Scientist: The target is a VOC family protein from Streptomyces: MTILKTYARLWTDDLDHALPLLEQLTGEQPHLRLAFEKVGLAAIGDFLVIAGPAEERAKYGHASATVVVEDLDALQATLVAAEATITTPVTDGPTGRFLYARHADGAGVEYVEWNRQLVGRLIRA

The starting binder is a nanobody, numbered sequentially along its chain: QVQLQESGGGLVQAGGSLRLSCAASGTLVSFVTMGWYRQAPGKERELVAGINSGGRTNYADSVKGRFTISRDNAKNTVYLQMNSLKPEDTAVYYCAVALVYVSGSPPEPDYWGQGTQVTVSS

Here is the predicted structure of the unmutated complex.
């Protein structure tokens, strides 16, 4: 259940509109891009930018952070023991497995377990 | 599920041109990395041209200056314009999608089309 990376989420209609400022602020280029359902995502620095039509990206607006962990099953057990609600069960996605939780205090968070290849390239590189 | 349908292949004389089309469904071409690959008889499949979600393109050295990849987001379609064709361009051409792009890494396609034959006669 070790936390490997934490992203602050940002929402936009178009990645090309949002990324130039983030490139300037972080001094970096996006290290990860992916498509999921009807949104496109880009990770840059500690930001995860979620792009798409307003109605599509709004589906992701309830979670303020994306947290990458080593062991999603162990994390889920810890969340449940801490009285969090699992609002989206463990689901397969392009980078690995994910879930959404609402903590007992009301915070909404996406938790992701990246596949080993992606961890090797982006965390342990 | 992502589905890819290539079209536009055929027989053409050396020096000629063809435009290949790849119609996508189940994803938006603007959100993914799209690629054209080719496989000639007795050879391994090779990347010919790619376009990432940010619109940045890349090409194999053997086709630079002759081939152009582009996309039309409204039609959800990616194209490969092939000019100045040579007999060595003869191959089956495949459209491919990678859902994930990692900076500094070659794309790893998740979905492939069925392929379209391009034959360049001398």
């Amino acid at each position: 259940m070790t936390i490997l990376k934490t992203y602050a989420r940002l929402w936009t209609d178009d990645l090309d509109h949002a990324l130039p400022l983030l490139e300037q602020l972080t001094g970096e280029q996006p290290h990860l891009r992916l498509a999921f359902e009807k949104v496109g995502l880009a990770a840059i620095g500690d930001f995860l930018v979620i792009a798409g039509p307003a109605e599509e990206r709004a589906k992701y607006g309830h979670a303020s952070a994306t947290v990458v962990v080593e062991d999603l099953d162990a994390l889920q057990a810890t969340l449940v023991a801490a009285e969090a609600t699992i609002t989206t069960p463990v689901t397969d996605g392009p980078t690995g497995r994910f879930l959404y939780a609402r903590h007992a205090d009301g915070a909404g968070v996406e938790y992701v377990e990246w596949n080993r290849q992606l961890v090797g390239r982006l965390i342990r590189a | 599920q992502v589905q890819l349908q290539e079209s536009g292949g055929g027989l053409v004389q050396a020096g000629g041109s063809l435009r290949l089309s790849c119609a996508a469904s189940g994803t938006l071409v603007s959100f993914v990395t799209m690629g054209w690959y080719r496989q000639a008889p007795g050879k391994e499949r090779e990347l010919v041209a790619g376009i990432n979600s940010g619109g940045r393109t890349n090409y194999a050295d053997s086709v630079k200056g002759r081939f152009t990849i582009s996309r039309d987001n409204a039609k959800n379609t990616v194209y490969l314009q092939m000019n100045s064709l040579k007999p060595e361009d003869t191959a089956v051409y495949y459209c491919a999608v990678a859902l994930v792009y990692v900076s500094g890494s070659p794309p790893e396609p998740d979905y492939w089309g069925q392929g379209t034959q391009v034959t360049v006669s001398s």

What does the site look like?

Colleague: The structures are predicted and every binding outcome is inferred from them, with nothing measured. The binder's CDR3 loop runs along a target strand, where its Leu99, Tyr101 and Ser103 make backbone hydrogen bonds with target Ala35, Arg33 and His31, respectively. Binder Ser105 and Glu108 reach Arg121 on a target helix. In CDR1, Phe31 rests against target Lys38, Val39 and Gly40.

Scientist: With that as the working design, what do Val32Tyr and Leu99Met do?

Colleague: Val32, in CDR1, only grazes target Ala35, the backbone partner of Leu99. Computed binding goes down sharply, and no reliable bound arrangement emerges. The larger tyrosine or longer methionine may crowd the strand pairing, but their effects can't be separated. Neither is kept.

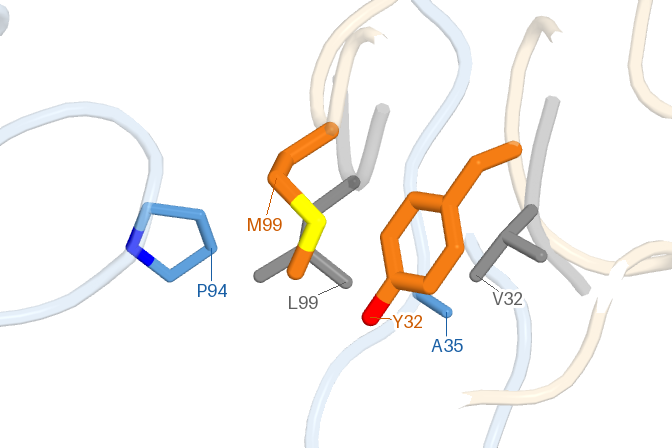
Leu99Met and Val32Tyr near target Ala35 and Pro94, with old side chains gray, new ones orange and target residues blue. Dashes in these pictures mark polar contacts in a single prediction; a bond that most other predictions lack is treated as absent in the text.

Scientist: What about Leu99Ile with Ser105Thr?

Colleague: Both are in CDR3, where Leu99 pairs with target Ala35 and Ser105 hydrogen-bonds to target Arg121. The mutations are predicted to be harmless but bring no gain, so the working design stands. Ile99 keeps the backbone bond and touches target Pro94, while Thr105 leans on Arg121 without the hydrogen bond. These small changes may offset each other.

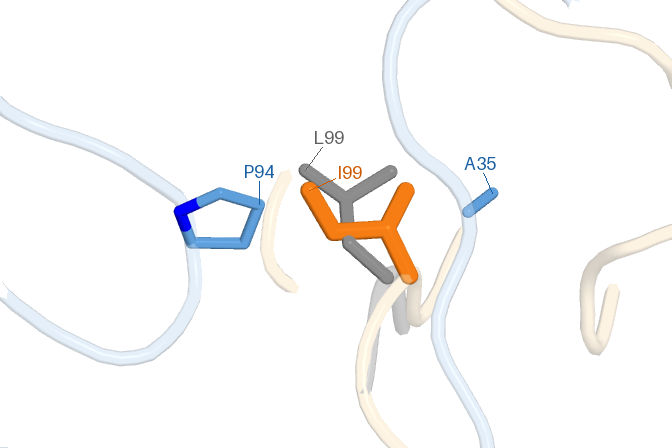
Leu99Ile beside target Ala35 and Pro94.

Scientist: And Phe31Leu with Ser103Asn?

Colleague: Phe31 covers target Lys38 through Gly40, and Ser103 lies against its backbone partner, target His31. Computed binding is essentially unchanged, and neither mutation is adopted. Both new residues keep those contacts, probably because leucine is still hydrophobic and asparagine offers the same backbone groups.

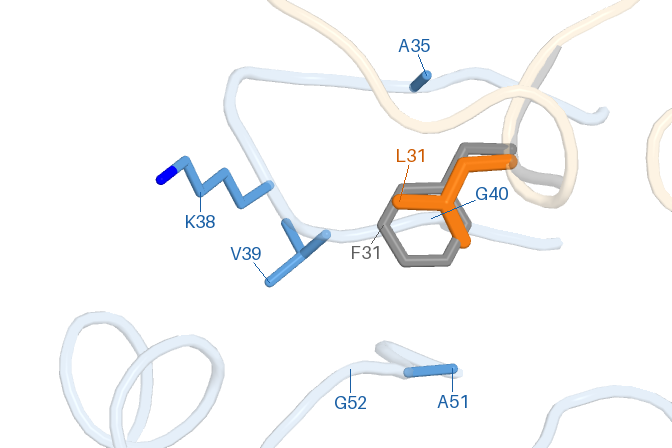
Phe31Leu with target Lys38, Val39, Gly40 and their neighbors.

Scientist: Suppose the mutations are Gly54Asp and Ser105Asp.

Colleague: Gly54, in CDR2, brushes target Asp16 and Arg33, and Ser105 has its hydrogen bond to Arg121. The pair is predicted to strengthen binding, and this becomes the working design. Asp54 settles against Arg33, and Asp105 forms a salt bridge with Arg121. Binder Ser53 loses a hydrogen bond to Arg33, but Leu28 now reaches target Lys38, and Phe31 reaches target Ala51 and Gly52. Acidic groups plausibly suit these arginines, though neither mutation can take the credit alone.

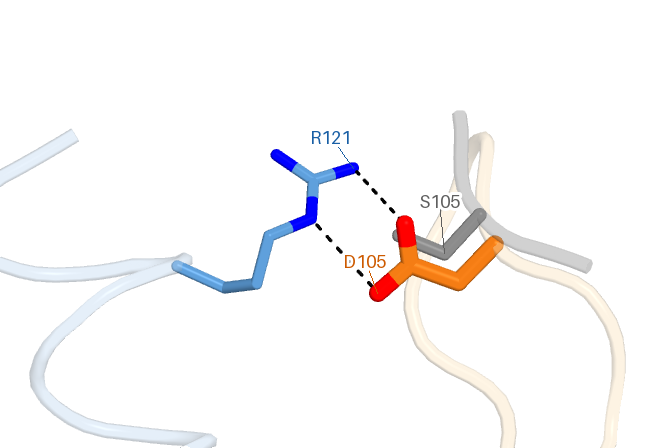
Ser105Asp beside target Arg121.

Scientist: How do Thr27Val and Ser53Asn fare?

Colleague: Thr27, in CDR1, skims target Ala35 and Glu37, while Ser53 now has only faint contact with target Arg33. This design is a poorer predicted binder and is set aside. Val27 stays peripheral and Asn53 makes fuller contact with Arg33, so the contacts don't explain the decline.

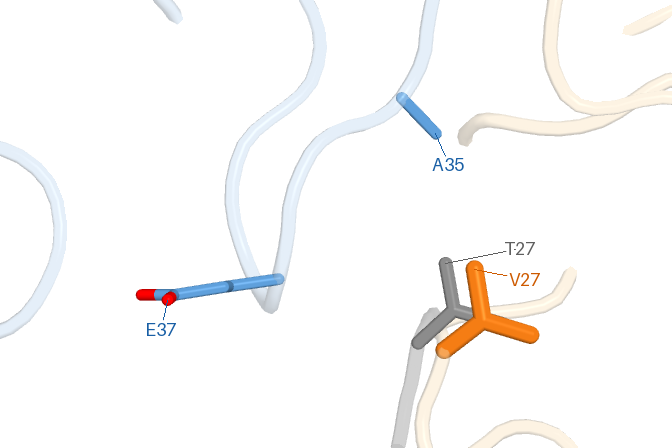
Thr27Val near target Ala35 and Glu37.

Scientist: What happens when Phe31Leu comes with Leu99Val?

Colleague: Phe31 now spans target Lys38 through Gly40 plus Ala51 and Gly52, and Leu99 meets target Ala35 and Pro94. Computed binding goes down, so both are dropped. Val99 preserves its contacts. Leu31 gains Ala35 but gives up Ala51 and Gly52, and binder Val102 leaves target Leu122. The ring may matter more now that it covers a wider patch, although the shorter valine could also contribute.

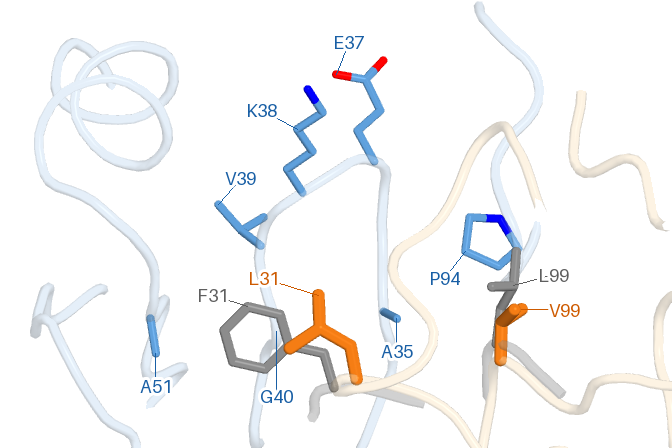
Phe31Leu and Leu99Val among target residues including Ala35, Val39, Ala51 and Pro94.

Scientist: And Gly26Ser together with Ser53Tyr?

Colleague: Gly26, in CDR1, lightly touches target Glu37, as Ser53 does target Arg33. The design is about as likely to bind, by the model, and isn't carried forward. Ser26 grazes target Glu37 and Lys38, and Tyr53 lies against Arg33. Extra contact with that arginine apparently isn't enough.

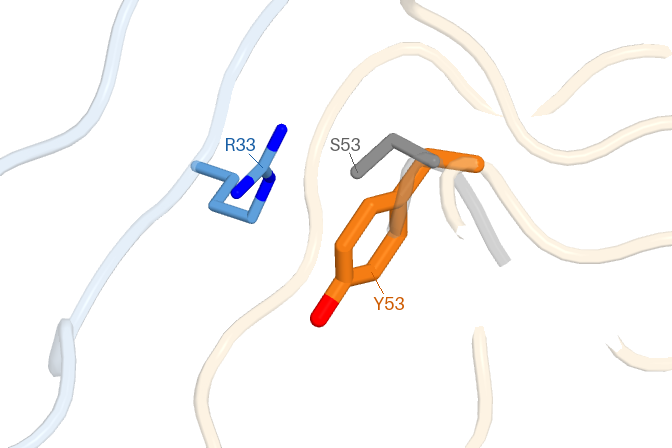
Ser53Tyr beside target Arg33.

Scientist: What does Gly26Leu do alone?

Colleague: It replaces that same glycine at the edge of target Glu37. It is predicted to be harmful, so glycine stays. Leu26 finds no lasting partner, and binder Phe31 loses target Lys38 and Gly52. Since serine is tolerated in the previous pair, leucine's bulk may be shifting CDR1.

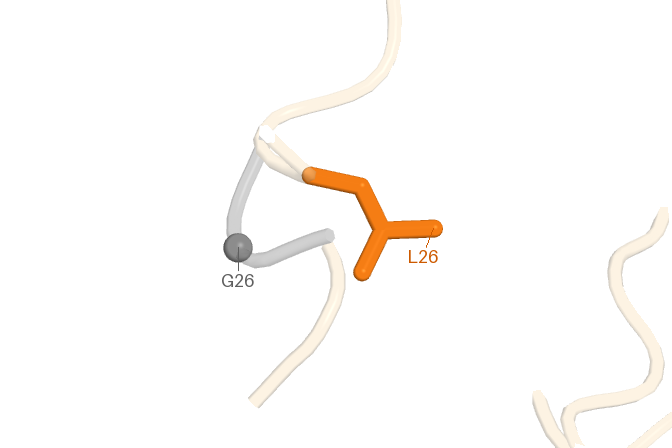
Gly26Leu, with the old binder laid onto the new pose and no target residue close enough to draw.

Scientist: How about Asp54Glu and Val100Ile?

Colleague: Asp54 rests on target Arg33, and Val100, in CDR3, on target loop residues Pro94 and Thr95. Together the mutations are predicted to weaken binding, and neither is kept. Glu54 adds a salt bridge with Arg33 and Ile100 retains the loop contacts, but binder Leu99 loses Pro94. The larger side chains may disturb the fit more than the salt bridge repays.

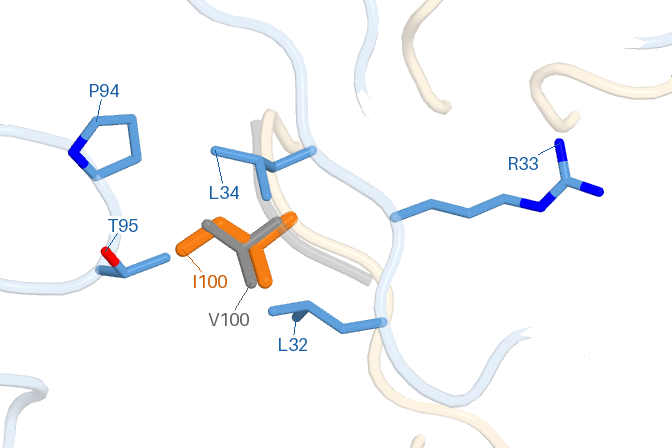
Val100Ile with target Leu32, Arg33, Leu34, Pro94 and Thr95.

Scientist: What comes of Phe31Asp with Tyr101Ala?

Colleague: Phe31 covers the patch around target Val39, and Tyr101 meets target Arg33 through both backbone bonding and packing. The design is far less likely to bind, by the model, and is discarded. It has no dependable pose to inspect. Putting charge on a largely nonpolar patch while removing both aromatic rings is a plausible cause.

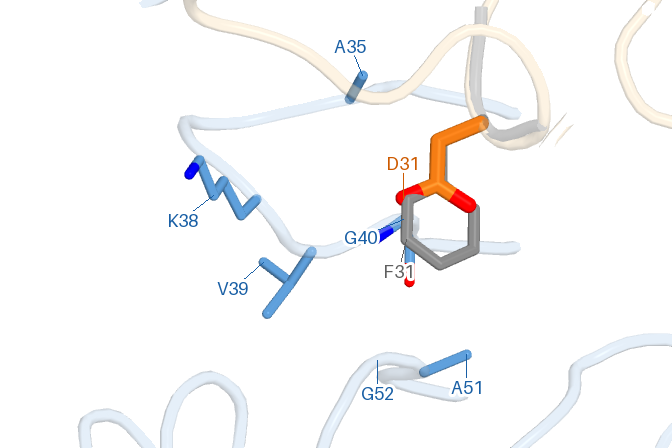
Phe31Asp, laid onto the earlier design's pose, near target Val39, Gly40, Ala51 and Gly52.

Scientist: And Ser30Arg with Asp110Ser?

Colleague: Neither Ser30 in CDR1 nor Asp110 in CDR3 touches the target consistently. Computed binding goes up, and both join the working design. Arg30 forms a salt bridge with target Asp14, Ser110 still has no stable partner, and Phe31 lets go of target Lys38. The new charge pair is the likeliest explanation, though removing the acid at 110 may help too.

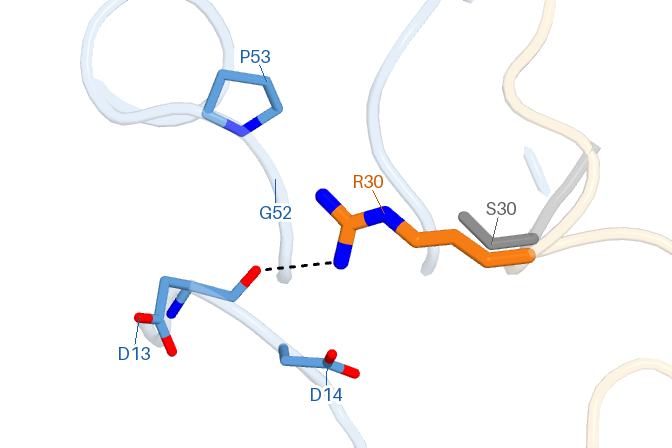
Ser30Arg near target Asp13, Asp14, Gly52 and Pro53.

Scientist: What about Ser103Pro by itself?

Colleague: Ser103 sits against target His31 and hydrogen-bonds to its backbone. Proline is predicted to be helpful and is carried forward. Pro103, lacking an amide hydrogen, gives up that bond but stays against His31, and its backbone accepts a hydrogen bond from target Arg121. Binder Val102 moves from target Leu122 to Arg121, and Asp54 renews its contact with target Arg33. Proline may hold CDR3 in a shape that suits the site.

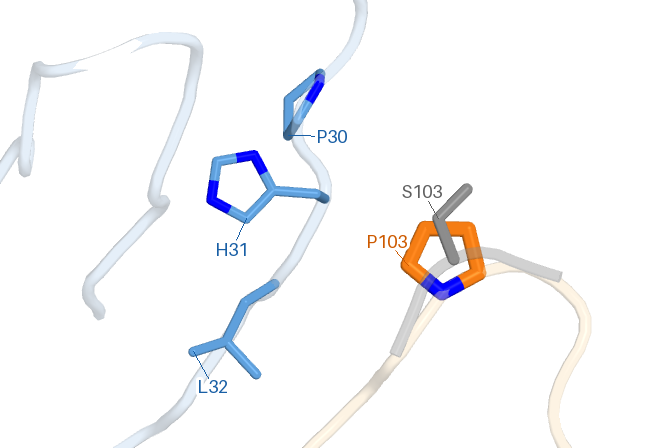
Ser103Pro alongside target Pro30, His31 and Leu32.

Scientist: Suppose Phe31Leu is paired with Asp105Glu.

Colleague: Phe31 by now touches target Leu15, Val39, Gly40, Ala51 and Gly52, and Asp105 has its salt bridge to Arg121. This is a much poorer predicted binder, so the working design holds. Glu105 keeps the bridge, but Leu31 retains only Val39 and Gly40. Binder Leu28 loses target Lys38 and Pro53, and Val102 loses Arg121. Leucine probably can't fill the broader patch, though the longer glutamate may share responsibility.

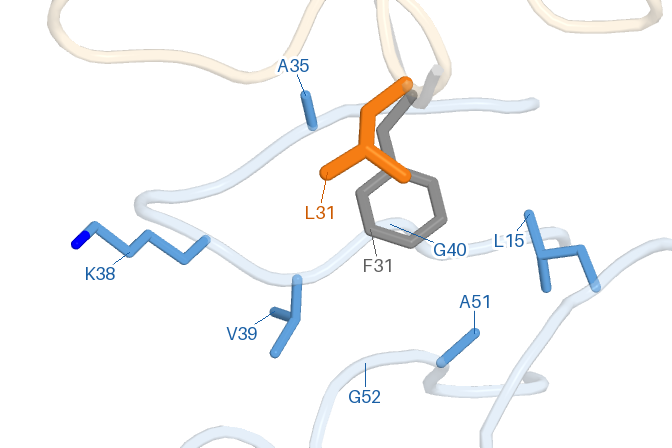
Phe31Leu with target residues including Leu15, Val39, Gly40, Ala51 and Gly52.

Scientist: What do Phe31Tyr and Tyr101Ile do?

Colleague: Phe31 occupies that same patch, and Tyr101 lies along target Arg33. They are predicted to weaken binding and aren't adopted. Tyr31 misses Leu15, while Ile101 keeps the backbone bond but no longer lies against Arg33. Binder Val100 gains target Thr95, yet Leu28, Asp54 and Leu99 lose target Pro53, Arg33 and Pro94, respectively. The added hydroxyl at 31, the missing ring at 101, or both could be responsible.

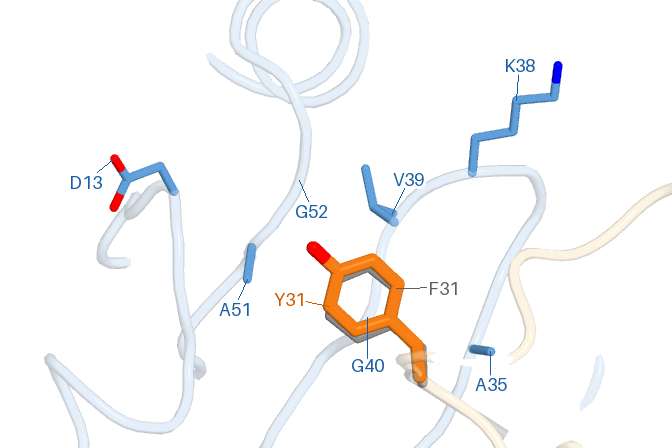
Phe31Tyr near target Asp13, Val39, Gly40, Ala51 and Gly52.

Scientist: And Leu28Tyr with Glu108Leu?

Colleague: Leu28, in CDR1, contacts target Lys38 and Pro53, while Glu108, in CDR3, now only skims target Gln117. Computed binding stays about level, and neither is kept. Tyr28 has the same partners, Leu108 has no persistent one, and Phe31 loses target Leu15. Both positions seem fairly tolerant.

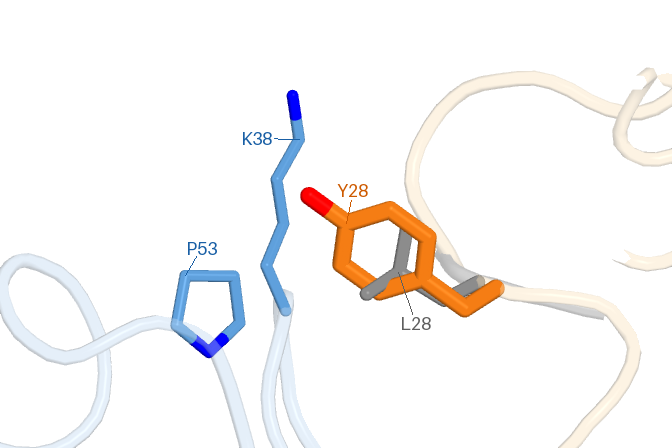
Leu28Tyr beside target Lys38 and Pro53.

Scientist: Which design comes out best overall?

Colleague: The one carrying Ser30Arg, Gly54Asp, Ser103Pro, Ser105Asp and Asp110Ser. It is a far better predicted binder than the start, with a confidently modelled interface. Its sequence is: QVQLQESGGGLVQAGGSLRLSCAASGTLVRFVTMGWYRQAPGKERELVAGINSDGRTNYADSVKGRFTISRDNAKNTVYLQMNSLKPEDTAVYYCAVALVYVPGDPPEPSYWGQGTQVTVSS

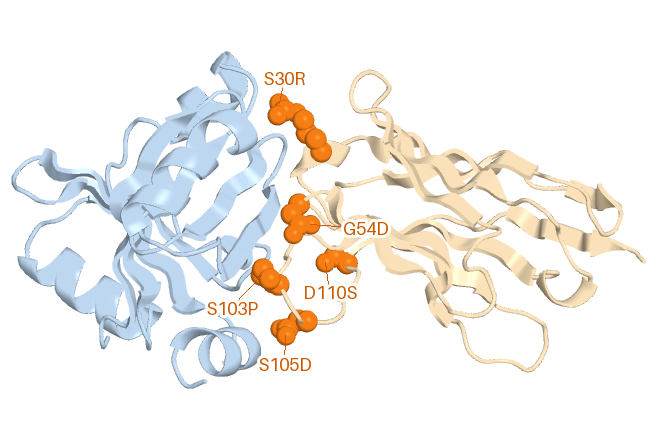
The whole final complex, target pale blue and binder pale orange, with side chains that differ from the start as orange spheres.

Scientist: So what does this target want from a binder?

Colleague: The predictions favor a CDR3 that pairs its backbone with target Ala35 and Arg33, with hydrophobic Leu99 and Val100 at target Pro94, aromatic Tyr101 along Arg33, and Pro103 against target His31. In CDR1 they favor phenylalanine at 31, over the patch around target Val39 and Ala51, and a sizable side chain at 28. Around that core they favor complementary charges: Arg30 for target Asp14, and short acids at 54 and 105 for target Arg33 and Arg121, although each comes from a paired change.

They disfavor bulk at 26 and, less certainly because the mutations are paired, tyrosine at 32, charge at 31, and losing the ring at 101. Leucine at 31 looks tolerable only in the starting design, before phenylalanine covers the wider patch.